Client: The target is small ribosomal subunit protein bS20 from Spirochaetota: MAIHKSVLKRERQTDVARLRNRIIKSKVHTAKLRLEQAIISKDKEDSYARLSTFMSEVDKSVKRGIFQRNKGARLKSRATKKVKIAFNEMLVK

The starting nanobody, numbered sequentially along its chain, is: QVQLVESGGGLVQAGGSLRLSCAASGFTSEIDIMAWYRQAPGKEREWVAAIIVRISLIKYADSVKGRFTISRDNAKNTVYLQMNSLKPEDTAVYYCYVDSDGDYWGQGTQVTVSA

Computed backbone of the complex, before any changes:
């Protein structure tokens, strides 16, 4: 039974998209872990630098359609809140 | 359905103690932050104490540090606030807060500290 070329092309394109999405999600996860490590180390400057990196990776994920815009905003808000709590800078919610 | 049920508020003399409880139920997503906030009459709601759950980091507002202790019972998804050496300026409605797939607030419990 011959497989249609358009089916094979769609399968390859789907596989590439799955791998790309996994890599981007992994970069977001890695940025989250590094932010948490900086918070645990009580390094304020590094924590804010890592927060900026995390927010950038979330924005890339939203731009590529991996996360919905509202999910991206929530992830960034949660990360910001955690850094502000860690360094006693949360004045108003 | 998500529920936050606070208890333990009341009237107490200055120097006294109270223990607040907040039972959290119905969460299907990871709980990220569990916290207590308070609001005195005519003032903005302010942060009191928090647990960043994933990294087990506990933090307090400067005004309560050394007097209040936040703790968590993981088995029951219950967060506590032990309030010692209470002052009249601690008088407020105390709110349980959970950050998960959204912002969730309890109804509040009144704490009144008389001189």
């Amino acid at each position: 039974m011959a497989i249609h070329k358009s089916v094979l092309k769609r399968e390859r394109q789907t596989d590439v998209a799955r791998l790309r999405n996994r890599i981007i999600k992994s970069k977001v996860h890695t940025a989250k872990l590094r932010l948490e490590q900086a918070i645990i180390s009580k390094d304020k400057e590094d924590s804010y630098a890592r927060l900026s990196t995390f927010m950038s990776e979330v924005d890339k994920s939203v731009k590529r359609g991996i996360f919905q815009r509202n999910k991206g905003a929530r992830l960034k808000s949660r990360a910001t809140k955690k850094v502000k709590i860690a360094f006693n800078e949360m004045l108003v919610k | 359905q998500v529920q936050l049920v606070e208890s333990g508020g009341g009237l107490v003399q200055a120097g006294g103690s109270l223990r607040l409880s907040c039972a959290a139920s119905g969460f299907t997503s990871e709980i990220d932050i569990m916290a207590w906030y308070r609001q005195a009459p005519g003032k903005e709601r302010e942060w009191v104490a928090a647990i960043i759950v994933r990294i087990s980091l506990i933090k307090y507002a400067d005004s309560v540090k050394g007097r209040f202790t936040i703790s968590r019972d993981n088995a029951k998804n219950t967060v506590y606030l032990q309030m010692n050496s209470l002052k009249p300026e601690d008088t407020a409605v105390y709110y349980c807060y959970v950050d998960s797939d959204g912002d969730y607030w309890g109804q509040g419990t009144q704490v009144t500290v008389s001189a």

Consultant: Every structure and effect we discuss is a prediction, and none rests on a binding measurement.

Client: What does D32W do, in the binder's CDR1?

Consultant: Predicted affinity falls sharply. In the starting design, D32 forms salt bridges with the target's helical residues R78 and K82, and also rests against K82. With tryptophan there, no reliable binding pose emerges. A bulky, neutral ring probably makes a poor substitute for a carboxylate between positive side chains.

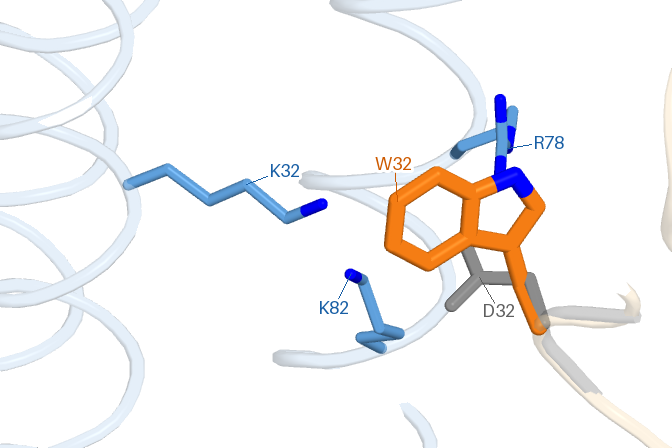
D32W laid onto the starting pose near target K32, R78 and K82, with the old side chain gray, the new one orange and target residues blue. These views use one predicted model apiece and draw its polar contacts as dashes; some don't hold up in repeat predictions, and the text doesn't count them.

Client: How about I33T in CDR1 together with D101E in CDR3?

Consultant: That mutant ranks far lower, and its placement is uncertain. The binder's I33 lies against target K81, K82 and I85, while its D101 only grazes target R74. Threonine offers less nonpolar surface than isoleucine, which makes it the likelier cause, but the pair does not separate the two mutations.

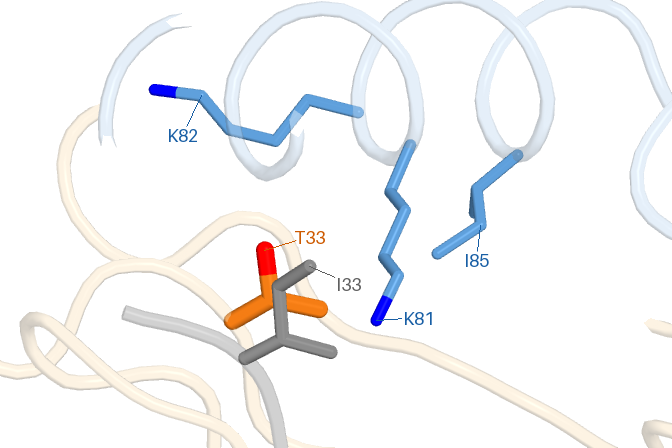
I33T beside target K81, K82 and I85.

Client: And S100A alone, in CDR3?

Consultant: The predicted effect is neutral. S100 hydrogen-bonds to target R74 through its backbone, whereas alanine holds no consistent contact with the target. Neither that bond nor the serine hydroxyl seems essential, and the starting design remains the incumbent.

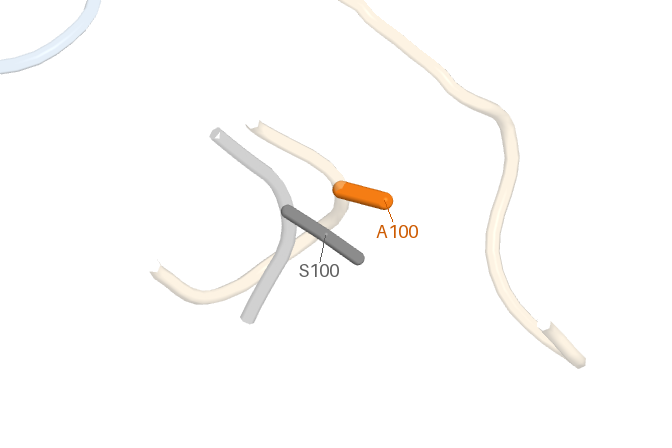
S100A, with no target residue near enough to draw.

Client: What happens next door with D99N?

Consultant: It is computed to be unfavorable. The binder's D99 makes salt bridges with R74, R78 and K81, a positive stripe along a target helix. Asparagine has nearly the same shape but no charge, and the pose becomes doubtful. That suggests the charge itself matters here.

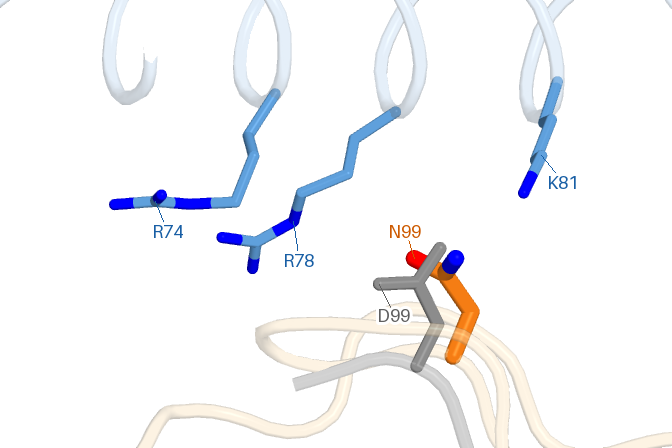
D99N beside target R74, R78 and K81.

Client: The target has plenty of lysines. What does I33D do?

Consultant: Predicted affinity decreases steeply, and no dependable pose is found. The binder's isoleucine sits against target K81, K82 and I85. Lysine has a long hydrocarbon stem beneath its charged tip, so this spot probably calls for a nonpolar partner despite the positive charges nearby.

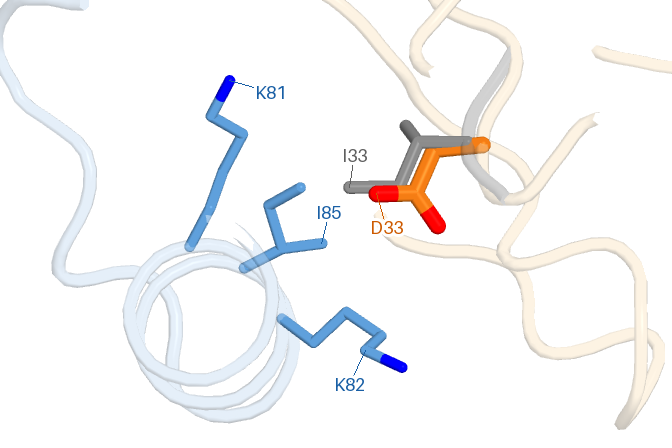
I33D laid onto the starting pose, with target K81, K82 and I85.

Client: What about a small residue at binder position 32, with D32S?

Consultant: This ranks far below the incumbent. Serine cannot replace the aspartate's salt bridges to target R78 and K82, and the complex is no longer placed with confidence. Since both a small and a large neutral residue fare badly, lost charge is a better explanation than crowding alone.

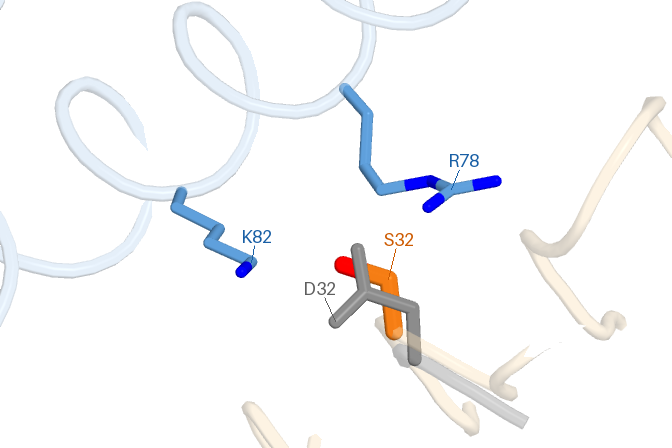
D32S beside target R78 and K82.

Client: How does D99W fare?

Consultant: The predicted effect is strongly negative. Tryptophan can lie against arginine and lysine side chains, but it gives up the aspartate's ion pairs with target R74, R78 and K81, and the mutant has no trustworthy pose. It does worse than asparagine, perhaps because it adds bulk as well as removing charge.

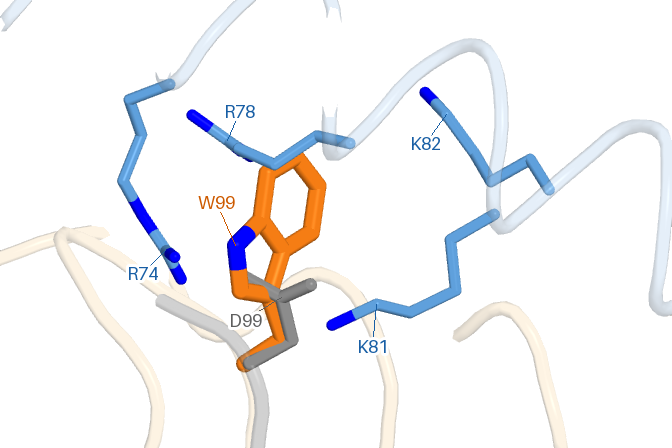
D99W laid onto the starting pose, with target R74, R78, K81 and K82.

Client: In CDR2, what comes of combining A50S and I55K?

Consultant: Predicted affinity falls a long way. The binder's A50 touches target I85, and its I55 leans on E36, I39 and I40 in another helical stretch. Both mutations put polar groups into largely nonpolar contacts. Lysine might in principle pair with E36, but no convincing pose appears, and either mutation could be responsible.

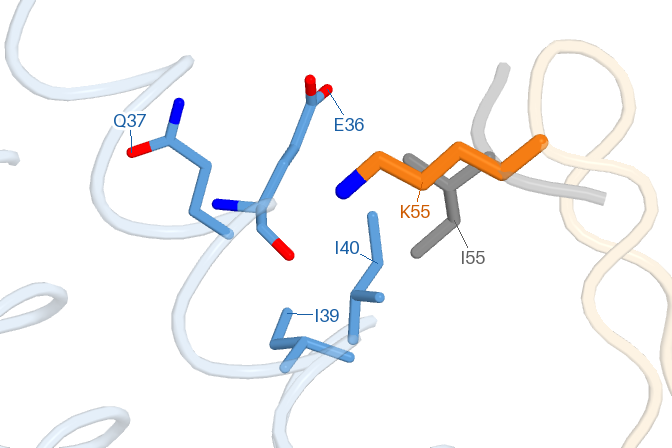
I55K laid onto the starting pose, with target E36, Q37, I39 and I40.

Client: And D32A with G102A?

Consultant: The pair ranks lower, with an unresolved binding mode. Alanine at binder position 32 cannot form the salt bridges to target R78 and K82, which fits the other neutral replacements. G102, in CDR3, hydrogen-bonds to target R74 through its backbone, and its share in the outcome is unknown. The contacts do not explain why the drop is milder than with D32S.

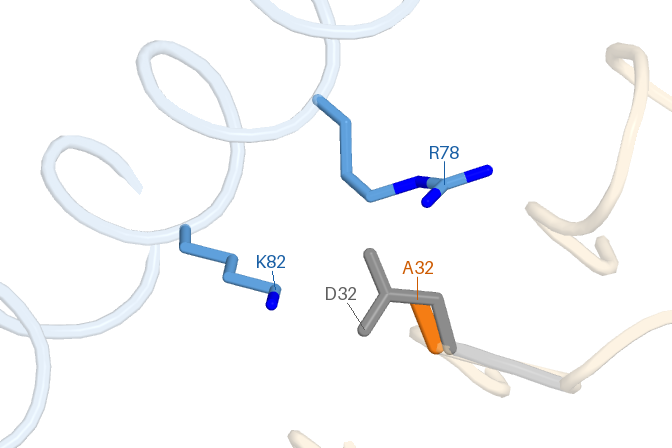
D32A beside target R78 and K82.

Client: What does K59Q do, at the end of CDR2?

Consultant: Predicted affinity rises, and this mutant becomes the incumbent. The lysine lies on target I85 and A86 and hydrogen-bonds to the A86 backbone. Glutamine keeps that bond and the I85 contact, and packs against N88 in the adjoining loop in place of A86. The binder's framework residue D62 also gains a hydrogen bond to N88.

Elsewhere, binder R54 is no longer close to the like-charged target K32, while binder D103 loses its salt bridge to K81. Plausibly, a neutral amide serves the helix end well while removing a positive charge from the approach to a very basic target.

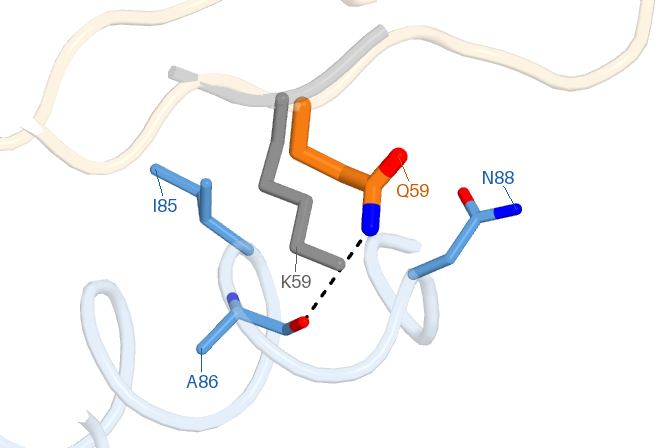
K59Q beside target I85, A86 and N88.

Client: With Q59 in place, what about G102Y?

Consultant: Predicted affinity is essentially unchanged, so the mutation is not kept. Tyrosine makes the same backbone hydrogen bond to target R74 as glycine. Binder D99 picks up a salt bridge to K81 relative to the incumbent, and binder D101 a backbone bond to R74, without a net benefit. There appears to be room for a ring here.

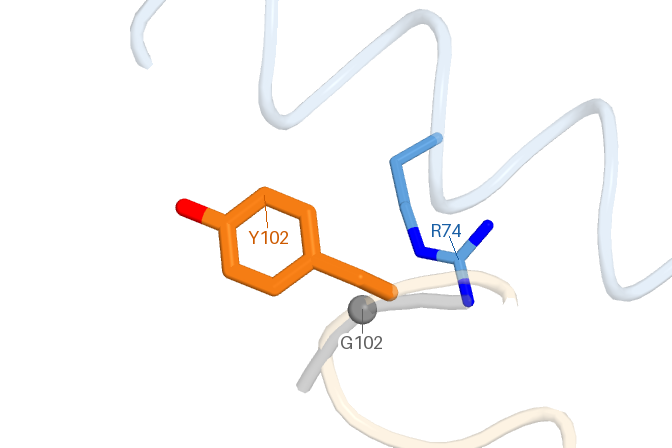
G102Y beside target R74.

Client: How does I52M compare, in CDR2?

Consultant: It is computed to be unfavorable. The binder's isoleucine sits on target K82 and I85. Methionine keeps those contacts and reaches A86, but binder L57 loses its own contact with A86. The longer, more flexible chain may simply displace a neighbor while fitting less snugly than the branched one.

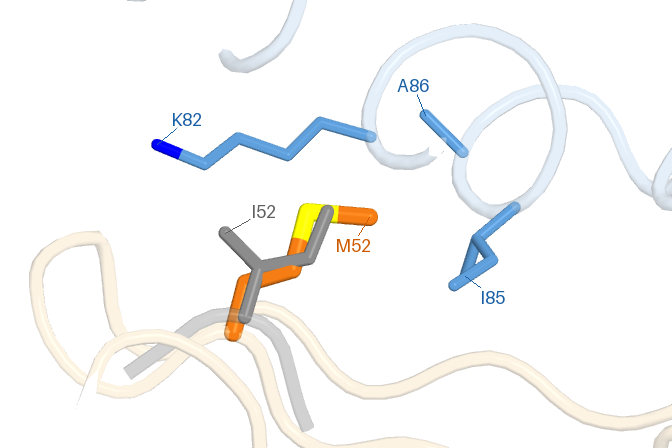
I52M beside target K82, I85 and A86.

Client: What about I55N together with S100A?

Consultant: That combination ranks much lower and yields no credible pose. In the incumbent, I55 covers target E36, I39 and I40, and the S100 backbone bonds to R74. S100A alone is neutral in the starting design, so suspicion falls on I55N, which offers a short polar amide to a patch containing isoleucines.

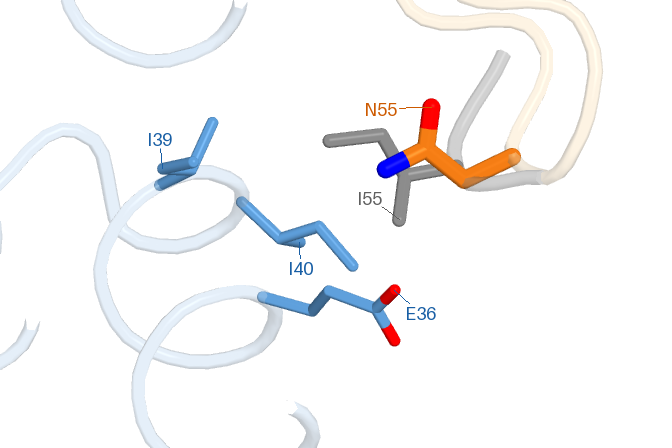
I55N beside target E36, I39 and I40.

Client: What does D32E do?

Consultant: Predicted affinity increases, making this the incumbent, with Q59 retained. The aspartate pairs with target R78 and K82 and packs against both. Glutamate keeps the K82 salt bridge, rests against R78 and forms a new salt bridge with the target's own K32. The binder's S100 loses its backbone bond to R74. The extra methylene seems to let the same charge reach a different helical stretch.

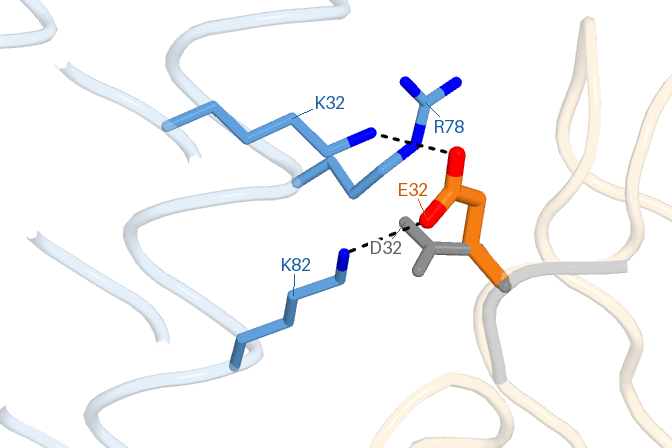
Binder D32E among target K32, R78 and K82.

Client: And Y97Q with G102Y, both in CDR3?

Consultant: The predicted effect is strongly positive, and both join E32 and Q59 in the incumbent. Glutamine preserves the hydrogen bond that Y97 makes to target K81. Y102 packs against target R74, replacing the glycine's backbone bond. Around them, binder E32 regains the R78 salt bridge and the packing on K82, and framework Y37 gains a hydrogen bond to K81. The binder also gives up contacts, between its E44 and target K93, its I55 and I39, and its D99 and R78, where the salt bridge goes.

The slimmer glutamine may let the binder settle differently around K81. However, G102Y alone is neutral on an earlier background and Y97Q never appears alone, so the credit belongs to the pair.

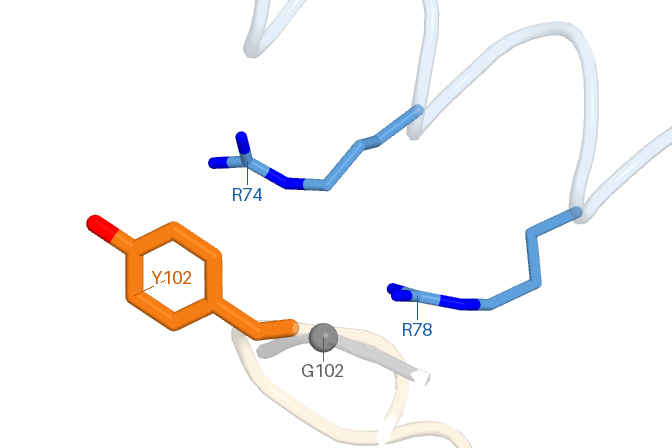
G102Y beside target R74 and R78.

Client: On that background, how does D99L fare?

Consultant: Predicted affinity decreases greatly. The incumbent's D99 lies against target R78 and forms a salt bridge with K81. Leucine packs on both but cannot pair with a charge. Binder Y37 and Q97 lose their hydrogen bonds to K81, and framework W47 leaves target L91, although binder I55 regains I39. The aspartate may hold K81 in position for its other partners.

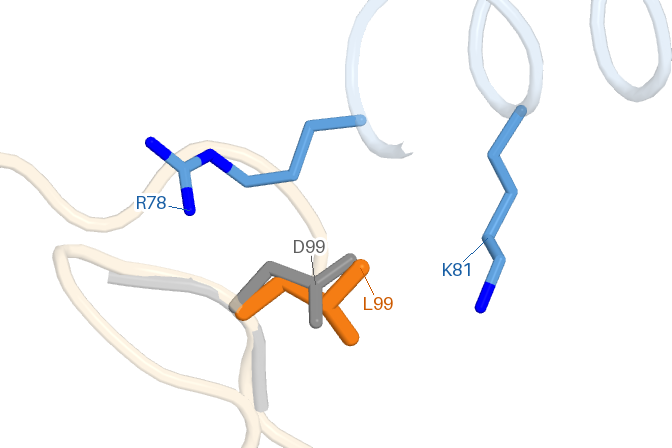
D99L beside target R78 and K81.

Client: What happens with I33Q?

Consultant: It is computed to be highly unfavorable. Glutamine only brushes target K81, K82 and I85, where isoleucine sits firmly. Binder E32 stops packing on R78 and K82, and binder Y37 loses its bond to K81. New contacts from binder W47 to I85 and binder I55 to I39 do not compensate. As with threonine and aspartate, a polar side chain seems unable to fill this nonpolar seat.

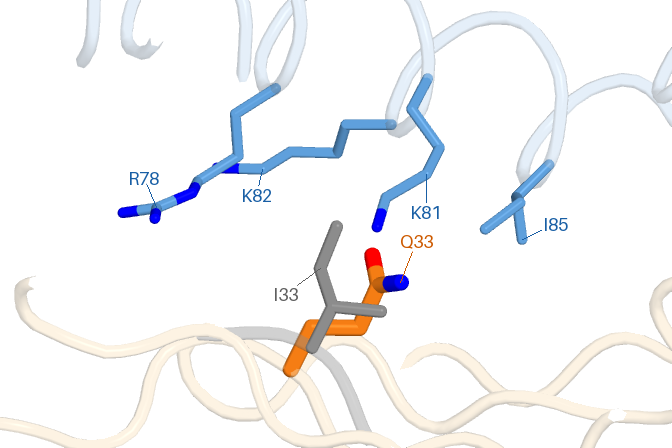
I33Q beside target R78, K81, K82 and I85.

Client: Does D101A change anything?

Consultant: The mutant ranks about level with the incumbent, which stays. Binder residue 101 bonds to target R74 through its backbone, and alanine does so too. The bond from binder Y37 to K81 disappears at no evident cost. Unlike the acids at binder positions 32 and 99, this one forms no salt bridge, which probably makes it dispensable.

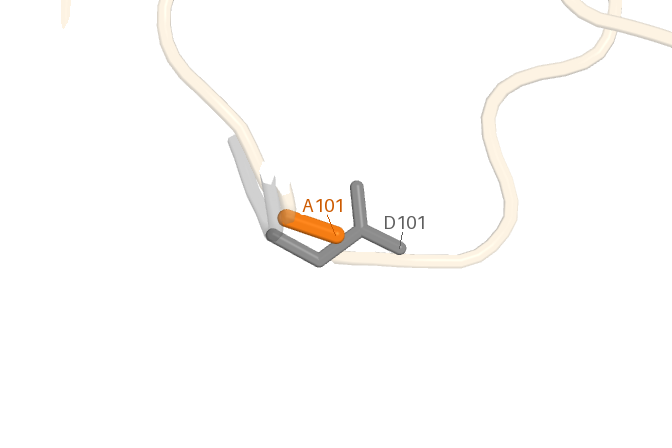
D101A, with no target residue near enough to draw.

Client: And Y102W?

Consultant: Predicted affinity holds steady, and tyrosine stays. Either ring packs against target R74, so the larger one apparently adds little. In CDR2, binder I55 gains contact with target I39, while it and binder R54 stop packing on E36.

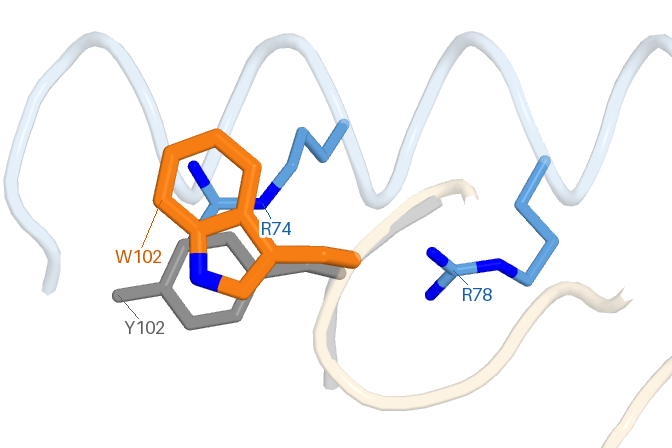
Y102W beside target R74 and R78.

Client: Which design is best overall?

Consultant: The one carrying D32E, K59Q, Y97Q and G102Y. It ranks far higher than the start, and its interface is predicted with confidence: QVQLVESGGGLVQAGGSLRLSCAASGFTSEIEIMAWYRQAPGKEREWVAAIIVRISLIQYADSVKGRFTISRDNAKNTVYLQMNSLKPEDTAVYYCQVDSDYDYWGQGTQVTVSA

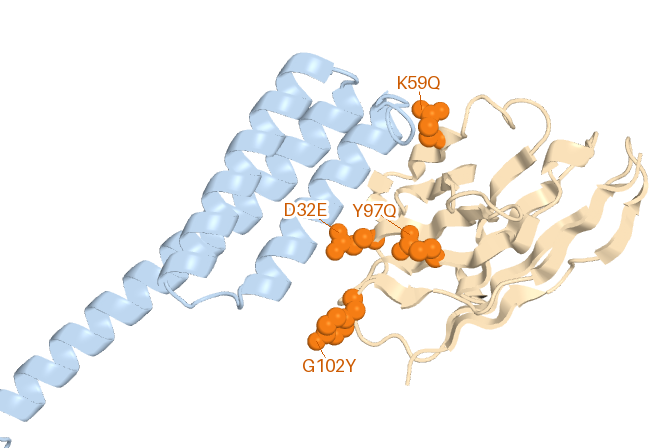
The whole final complex, with the target pale blue, the binder pale orange and the side chains that differ from the start as orange spheres.

Client: So what does this target want from a binder?

Consultant: The predictions favor well-placed acids around a nonpolar core. At binder position 32 they prefer glutamate, which reaches target K32, R78 and K82, and at 99 an aspartate paired with K81. Between the charges, they favor the binder's I33 and I52 on target I85 and the neighboring lysine stems. Binder A50 and L57 also cover I85, and I55 lies on E36 and I40, though the evidence for A50 and I55 comes from paired mutations.

At the helix end, they favor neutral Q59, which in the final model bonds to the backbone of target I85 and packs on N88. In CDR3, they favor Q97 bonded to K81 together with an aromatic residue at 102 on R74. Binder positions 100 and 101 work mainly through the backbone and each tolerate alanine.

The changes to avoid, by these predictions, are removing the charge at binder position 32 or 99, making 33 or probably 55 polar, and swapping I52 for methionine. Even on so basic a target, an acid appears useful only where it can pair with a charge without displacing nonpolar packing.